The binder covered a surface of the target, a thioesterase domain-containing protein from Pseudomonadota, formed by an exposed β-strand, the helix beside it and nearby loops. Binding was judged throughout from computed structures, and neither structures nor outcomes were measured.

Target sequence: MAVESCENRHARLRLDVDHTHLSPGGTVSRPTMMLLADTAVYAAILSTMGAVVLSVTTNLNINFLRKPEPHRSLFGESKLMKVGKRLIVGKVIIYSEHDQEPVAHATCKYSIPPEPISSQDRC

Starting 74-residue minibinder: MDRKFLERMEWLDEALGDDDPYITFTMDVGKDGKFRGEFIIESDSDEELRELRRVARRFRKRFPDTPIIVRRLQ

The binder's first strand paired with target residues T58 to F64, its first helix lay against target R30, P31, M34 and L35, and the loop between them reached target K67. Substitutions refer to the binder, and each variant was compared with its parent, the best design up to that point.

Y22I strengthened the modelled interaction and was carried forward. Tyrosine and isoleucine at this first-strand position both rested against target L65, so the contacts did not explain the gain. Isoleucine is β-branched and favors strand geometry, which may have steadied the pairing.

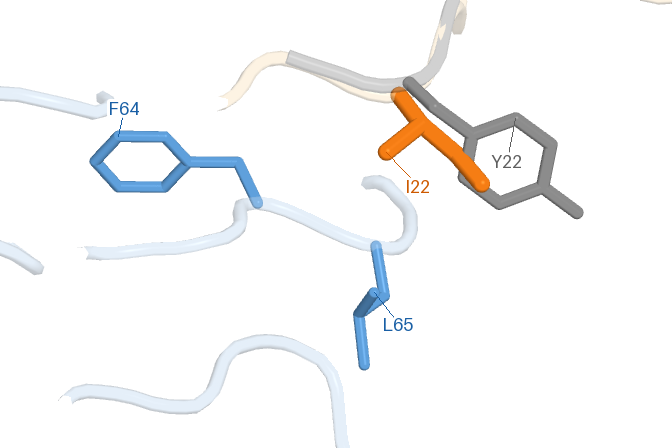
Y22I beside target F64 and L65, with the old side chain in gray, the new one in orange and target residues in blue. In every panel, a dashed line is a polar contact in that particular model; the text goes by what most predictions agree on, which may be fewer bonds.

F25I made predicted affinity much lower and was discarded. In the middle of the first strand, binder F25 had lain against target M34, L60 and I62. Isoleucine lost I62, and its backbone hydrogen bonding moved from I62 to L60. The smaller side chain probably filled the hydrophobic space between the target's helix and strand less well.

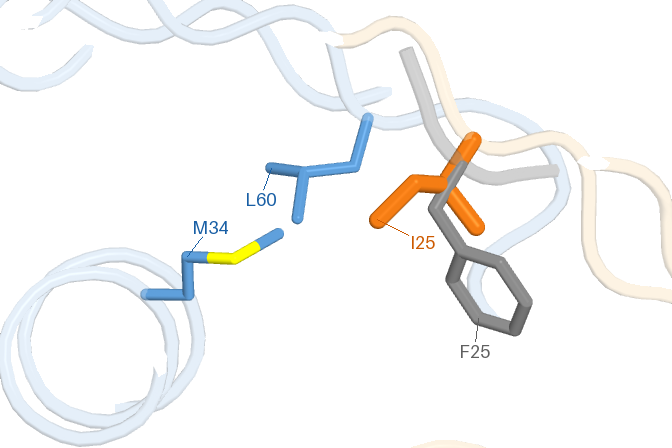
F25I with target M34 and L60, the old binder superposed on the new pose.

With F35Y, predicted affinity was essentially unchanged, and the parent was kept. Phenylalanine on the binder's second strand had only grazed target T57, whereas tyrosine hydrogen-bonded to its backbone. A new bond may bring little when its partners must give up water to form it.

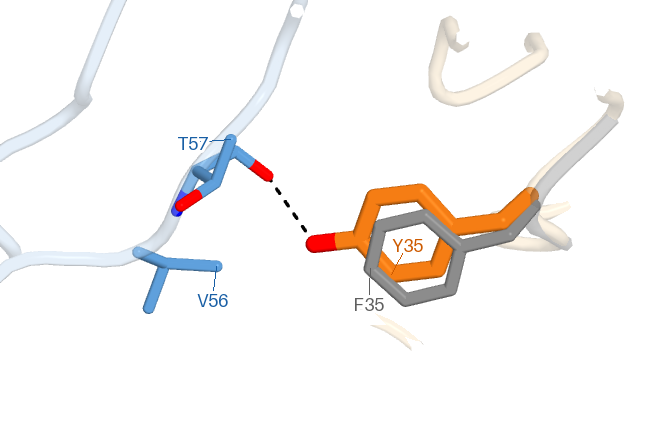
F35Y near target V56 and T57.

D19P/F35Y gave a stronger modelled interaction and became the parent. Binder Y35 again bonded to target T57, while P19 preserved the backbone hydrogen bond that aspartate had made to target K67. Because F35Y alone had been neutral, proline appeared responsible, by itself or together with the tyrosine, perhaps by stiffening the loop.

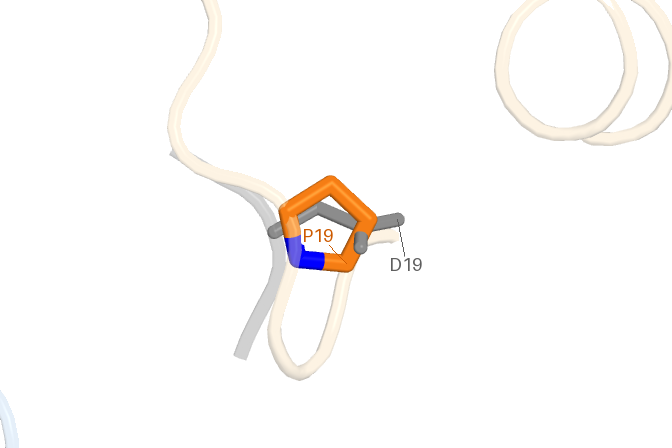
D19P, with no target residue close enough to be drawn.

For D18N/F25I, predicted affinity was far lower, and neither substitution was kept. Binder N18 lost the loop's backbone hydrogen bond from that position to target K67. Binder I25 touched target M34 and F64 but gave up side-chain contact with L60 and I62. The earlier result for F25I alone made it the likelier cause.

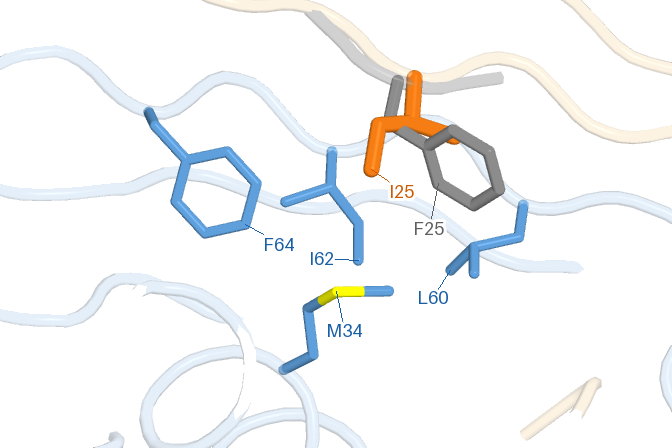
F25I among target M34, L60, I62 and F64.

L6F/M9L/D18N/V29L raised predicted affinity and was adopted as the parent. In the binder's first helix, L6 had by then contacted only target P31, whereas phenylalanine spread across P31, M34 and L35. Binder L9 kept methionine's contacts with target R30, P31, M34 and F64, N18 held the backbone bond to target K67, and L29 stayed paired with target T58. Broader coverage of the nonpolar helix face was a plausible explanation, but no substitution was isolated.

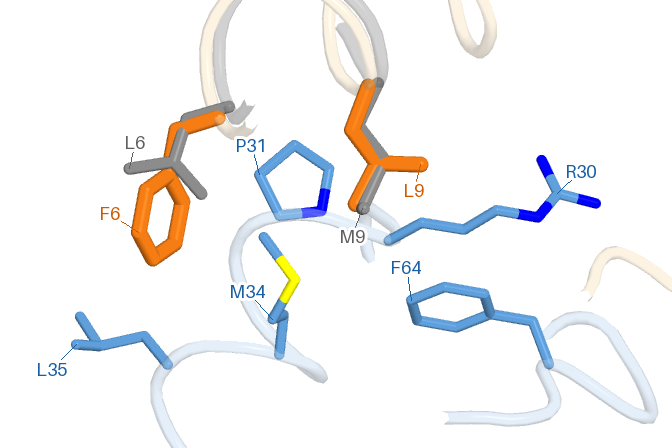
M9L and L6F against target R30, P31, M34, L35 and F64.

On this parent, F25I weakened the modelled interaction and was set aside. Isoleucine kept its backbone pairing with target I62 and touched I62 and F64, but no longer reached M34 or L60. The contacts it lost differed between models, yet it never spanned the same patch as the aromatic ring.

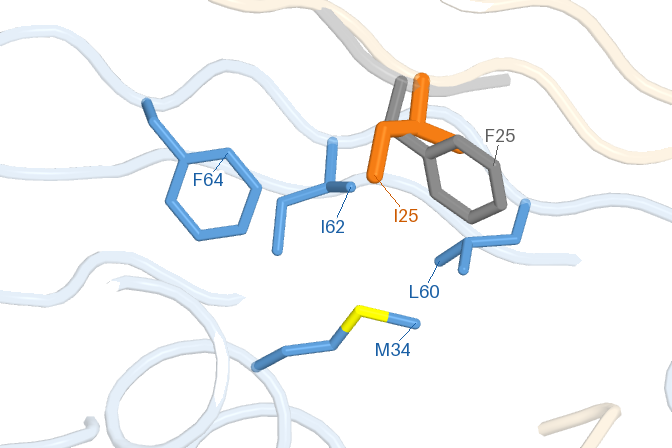
F25I alongside target M34, L60, I62 and F64.

D44E/Q74N left predicted affinity about the same and was not retained. Both were conservative exchanges, in a binder loop and at the C-terminus, and neither position engaged the target consistently before or after.

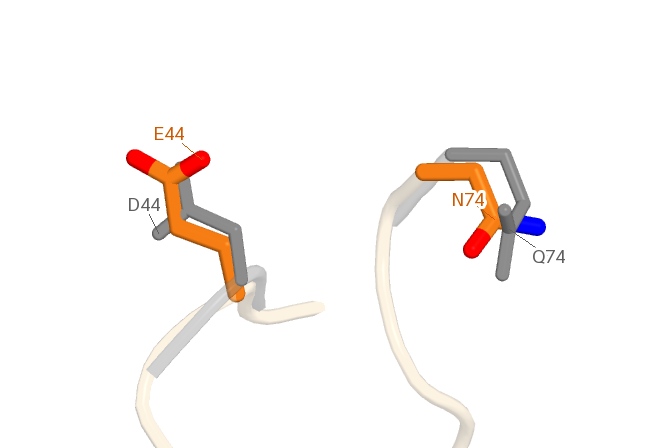
D44E and Q74N, with no target residue near enough to be shown.

E10N made no appreciable difference to the modelled interaction, so the parent stood. Asparagine in the first helix sat more closely against target P31 than glutamate had, while binder N18 lost its backbone bond to target K67. These shifts were either minor or offsetting.

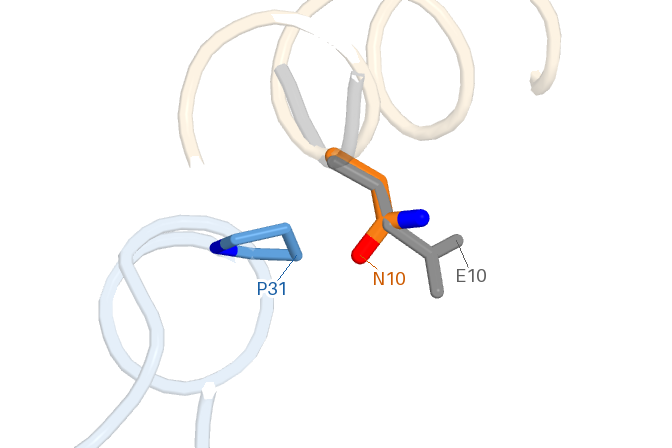
E10N next to target P31.

Predicted affinity also held level with E14A, which was not carried forward. Alanine touched target P24 as glutamate had, suggesting that this helix position needed neither the long side chain nor its charge.

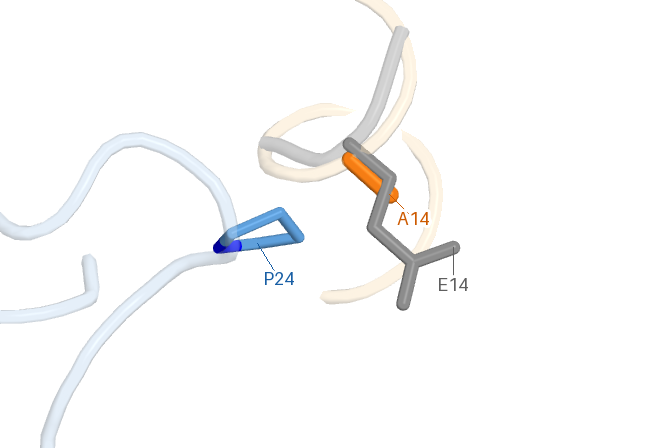
E14A next to target P24.

I23Y/Y35M greatly weakened the modelled interaction and was rejected. On the first strand, binder Y23 kept isoleucine's contacts with target R30 and F64, including the backbone pairing, while M35 lost the hydrogen bond to target T57. That bond had added little when introduced, so suspicion fell on fitting a bulky ring at position 23, although the contacts did not show such a problem.

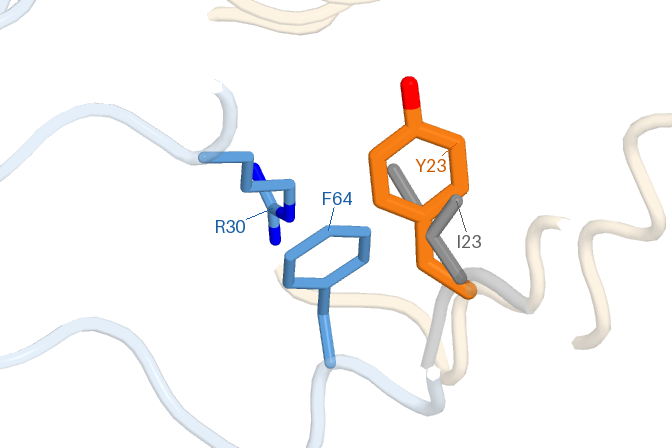
I23Y beside target R30 and F64.

With E14A/E48L, predicted affinity was comparable to that of the parent, which remained in place. Binder A14 again touched target P24, and position 48, in the second helix, stayed clear of the target as either glutamate or leucine.

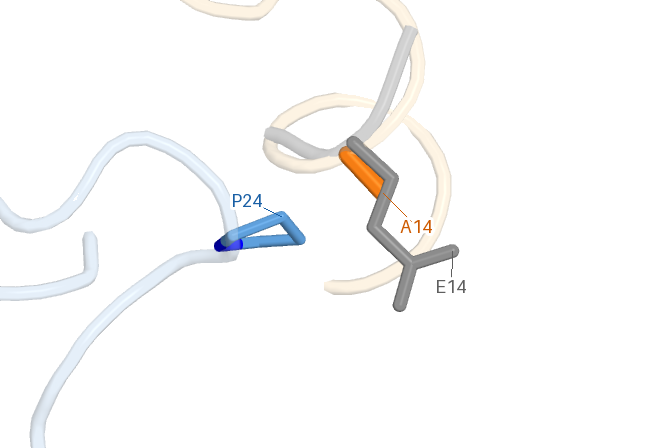
E14A facing target P24.

F39V had no clear effect on predicted affinity and was not kept. Neither side chain at this second-strand position made a lasting contact with the target. Elsewhere, binder D20 lost its salt bridge to target R30 and binder F25 its contact with target L60, so these were apparently not indispensable.

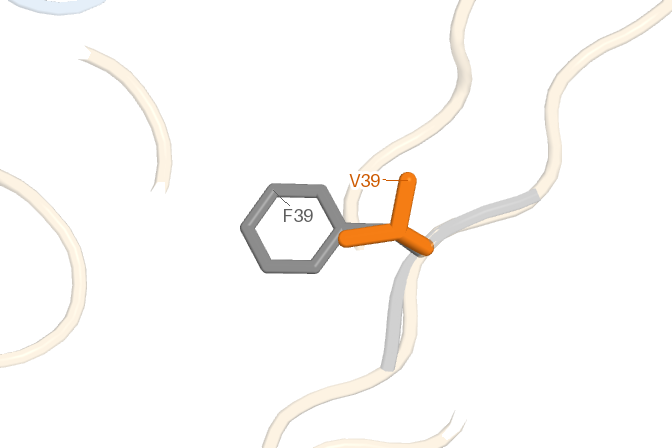
F39V, with no target residue within drawing range.

D13W/I23V/D28E/L29F made the modelled interaction far weaker and was discarded. The variant could not be placed reliably on the target, so its contacts were unknown. In the parent, binder D13 had touched target S23 and S29 and held R30 through a salt bridge and a hydrogen bond to its backbone. Binder I23, D28 and L29 had engaged target F64, N59 and T58, respectively. Exchanging a small acid for a large neutral ring beside arginine was a plausible cause, though not separable from the strand substitutions.

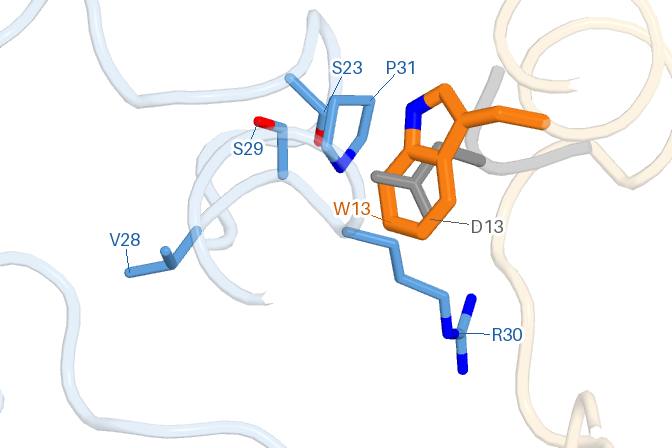
D13W with target S23, V28, S29, R30 and P31.

Predicted affinity fell sharply with E10Q/N18Q/D20G/I23R, and the parent was retained. Binder G20 lost aspartate's salt bridge to target R30, while R23 brought a positive charge close to that same arginine. The binder loop also lost its hydrogen bonds to target K67, with Q18 bonding to the backbone of target G25 instead. Binder Q10 rested against target P31. Charge repulsion and a displaced loop could both have contributed.

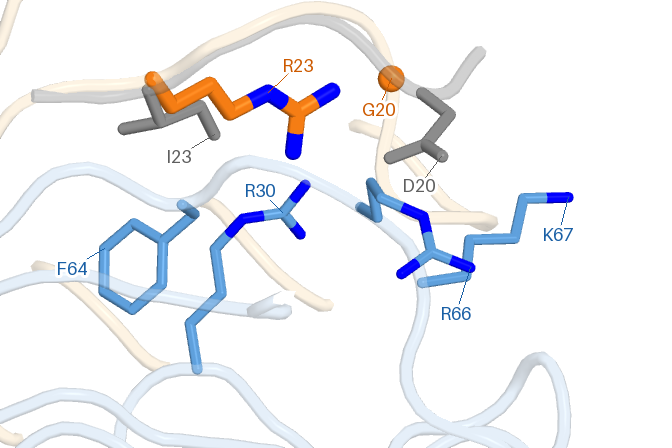
I23R and D20G near target R30, F64, R66 and K67.

E10G/P21Q/I22Q/I23F likewise gave much lower predicted affinity and was dropped. Binder F23 kept its backbone pairing with target F64 but lost the side-chain contact, and binder G17 and P19 lost their bonds to target K67. Binder G10 still only brushed target P31, Q21 lost proline's faint contacts, and Q22 lay against target L65. Glycine in the helix and the loss of a loop proline may also have loosened the binder.

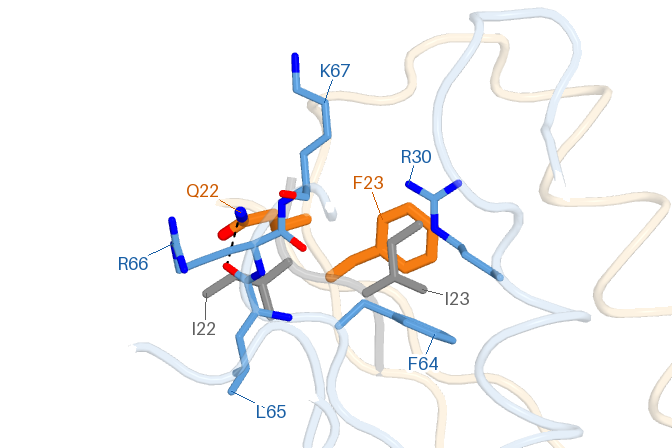
I23F and I22Q near target R30, F64, L65, R66 and K67.

The modelled interaction was weaker with F25I/K31P, which was not adopted. Binder I25 again traded target M34 and L60 for F64, and binder N18 and P19 lost their bonds to target K67. Loop position 31 stayed away from the target as lysine or proline, and the result resembled that of F25I alone on this parent.

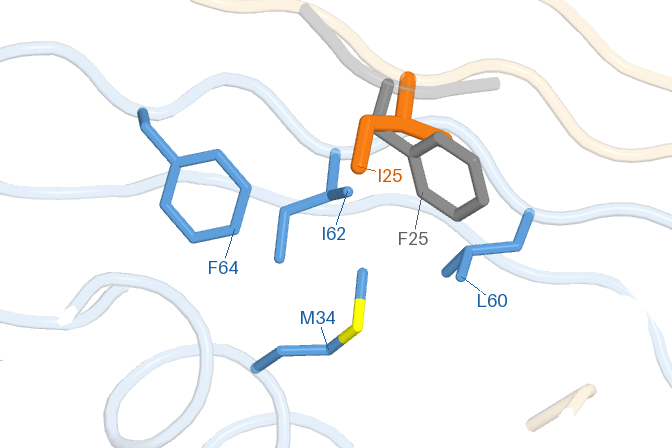
F25I shown with target M34, L60, I62 and F64.

M1D/F6I/I23F/L29M lowered predicted affinity, leaving the parent in place. Binder M1 had covered target M34, D38 and L60, but aspartate made no consistent contact, possibly repelled by D38. Binder I6 only skimmed target P31 and M34 and lost L35. Binder F23 kept target R30 and F64, and M29 added V56 to its contact with T58. Reduced hydrophobic coverage of the target helix was a likely contributor.

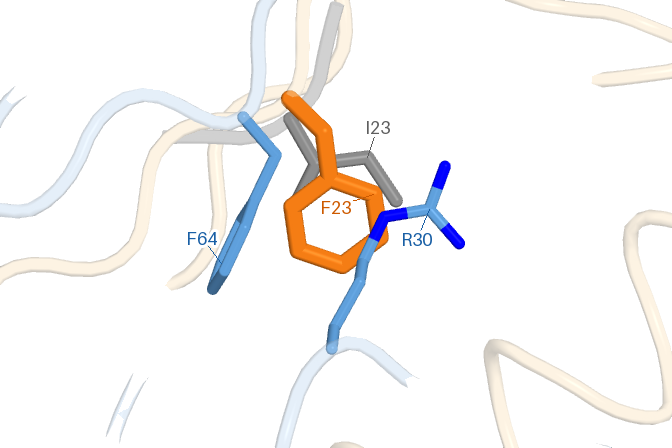
I23F with target R30 and F64.

The best design overall carried L6F/M9L/D18N/D19P/Y22I/V29L/F35Y. Its predicted affinity was much higher than that of the starting design, and its interface was modelled with confidence.

Final sequence: MDRKFFERLEWLDEALGNPDPIITFTMDLGKDGKYRGEFIIESDSDEELRELRRVARRFRKRFPDTPIIVRRLQ

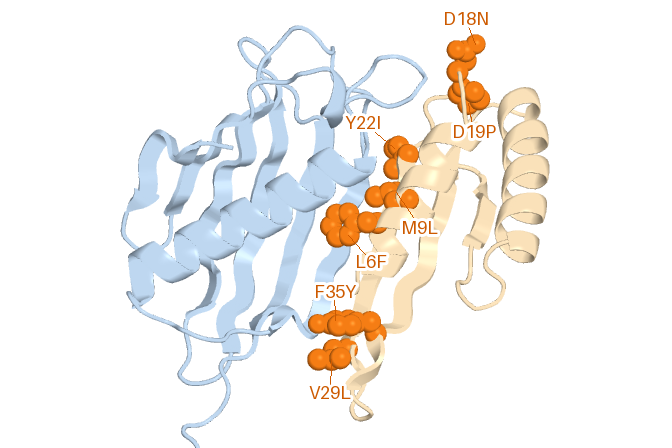
The final complex, with the target in pale blue, the binder in pale orange and side chains that differ from the start as orange spheres.

Overall, the predictions favored a binder strand paired with target T58, L60, I62 and F64, with polar binder T24, T26 and D28 bonding to target N63, N61 and N59. The clearest side-chain preference was for phenylalanine over isoleucine at binder position 25, against target M34, L60 and I62. Isoleucine was preferred to tyrosine at position 22, and every variant that replaced binder I23 fared worse, although always with other substitutions present.

The favored design also covered the target helix with hydrophobic M1, F6 and L9, met target R30 with acidic D13 and D20, and followed target K67 with a loop containing P19. Binder positions 10, 14, 39, 44, 48 and 74 tolerated the single or paired substitutions tried there. Shrinking F25 was best avoided and, on less direct evidence, so were an aromatic or positive side chain at position 23, loss of the acids around target R30, and loss of hydrophobic bulk over the target helix.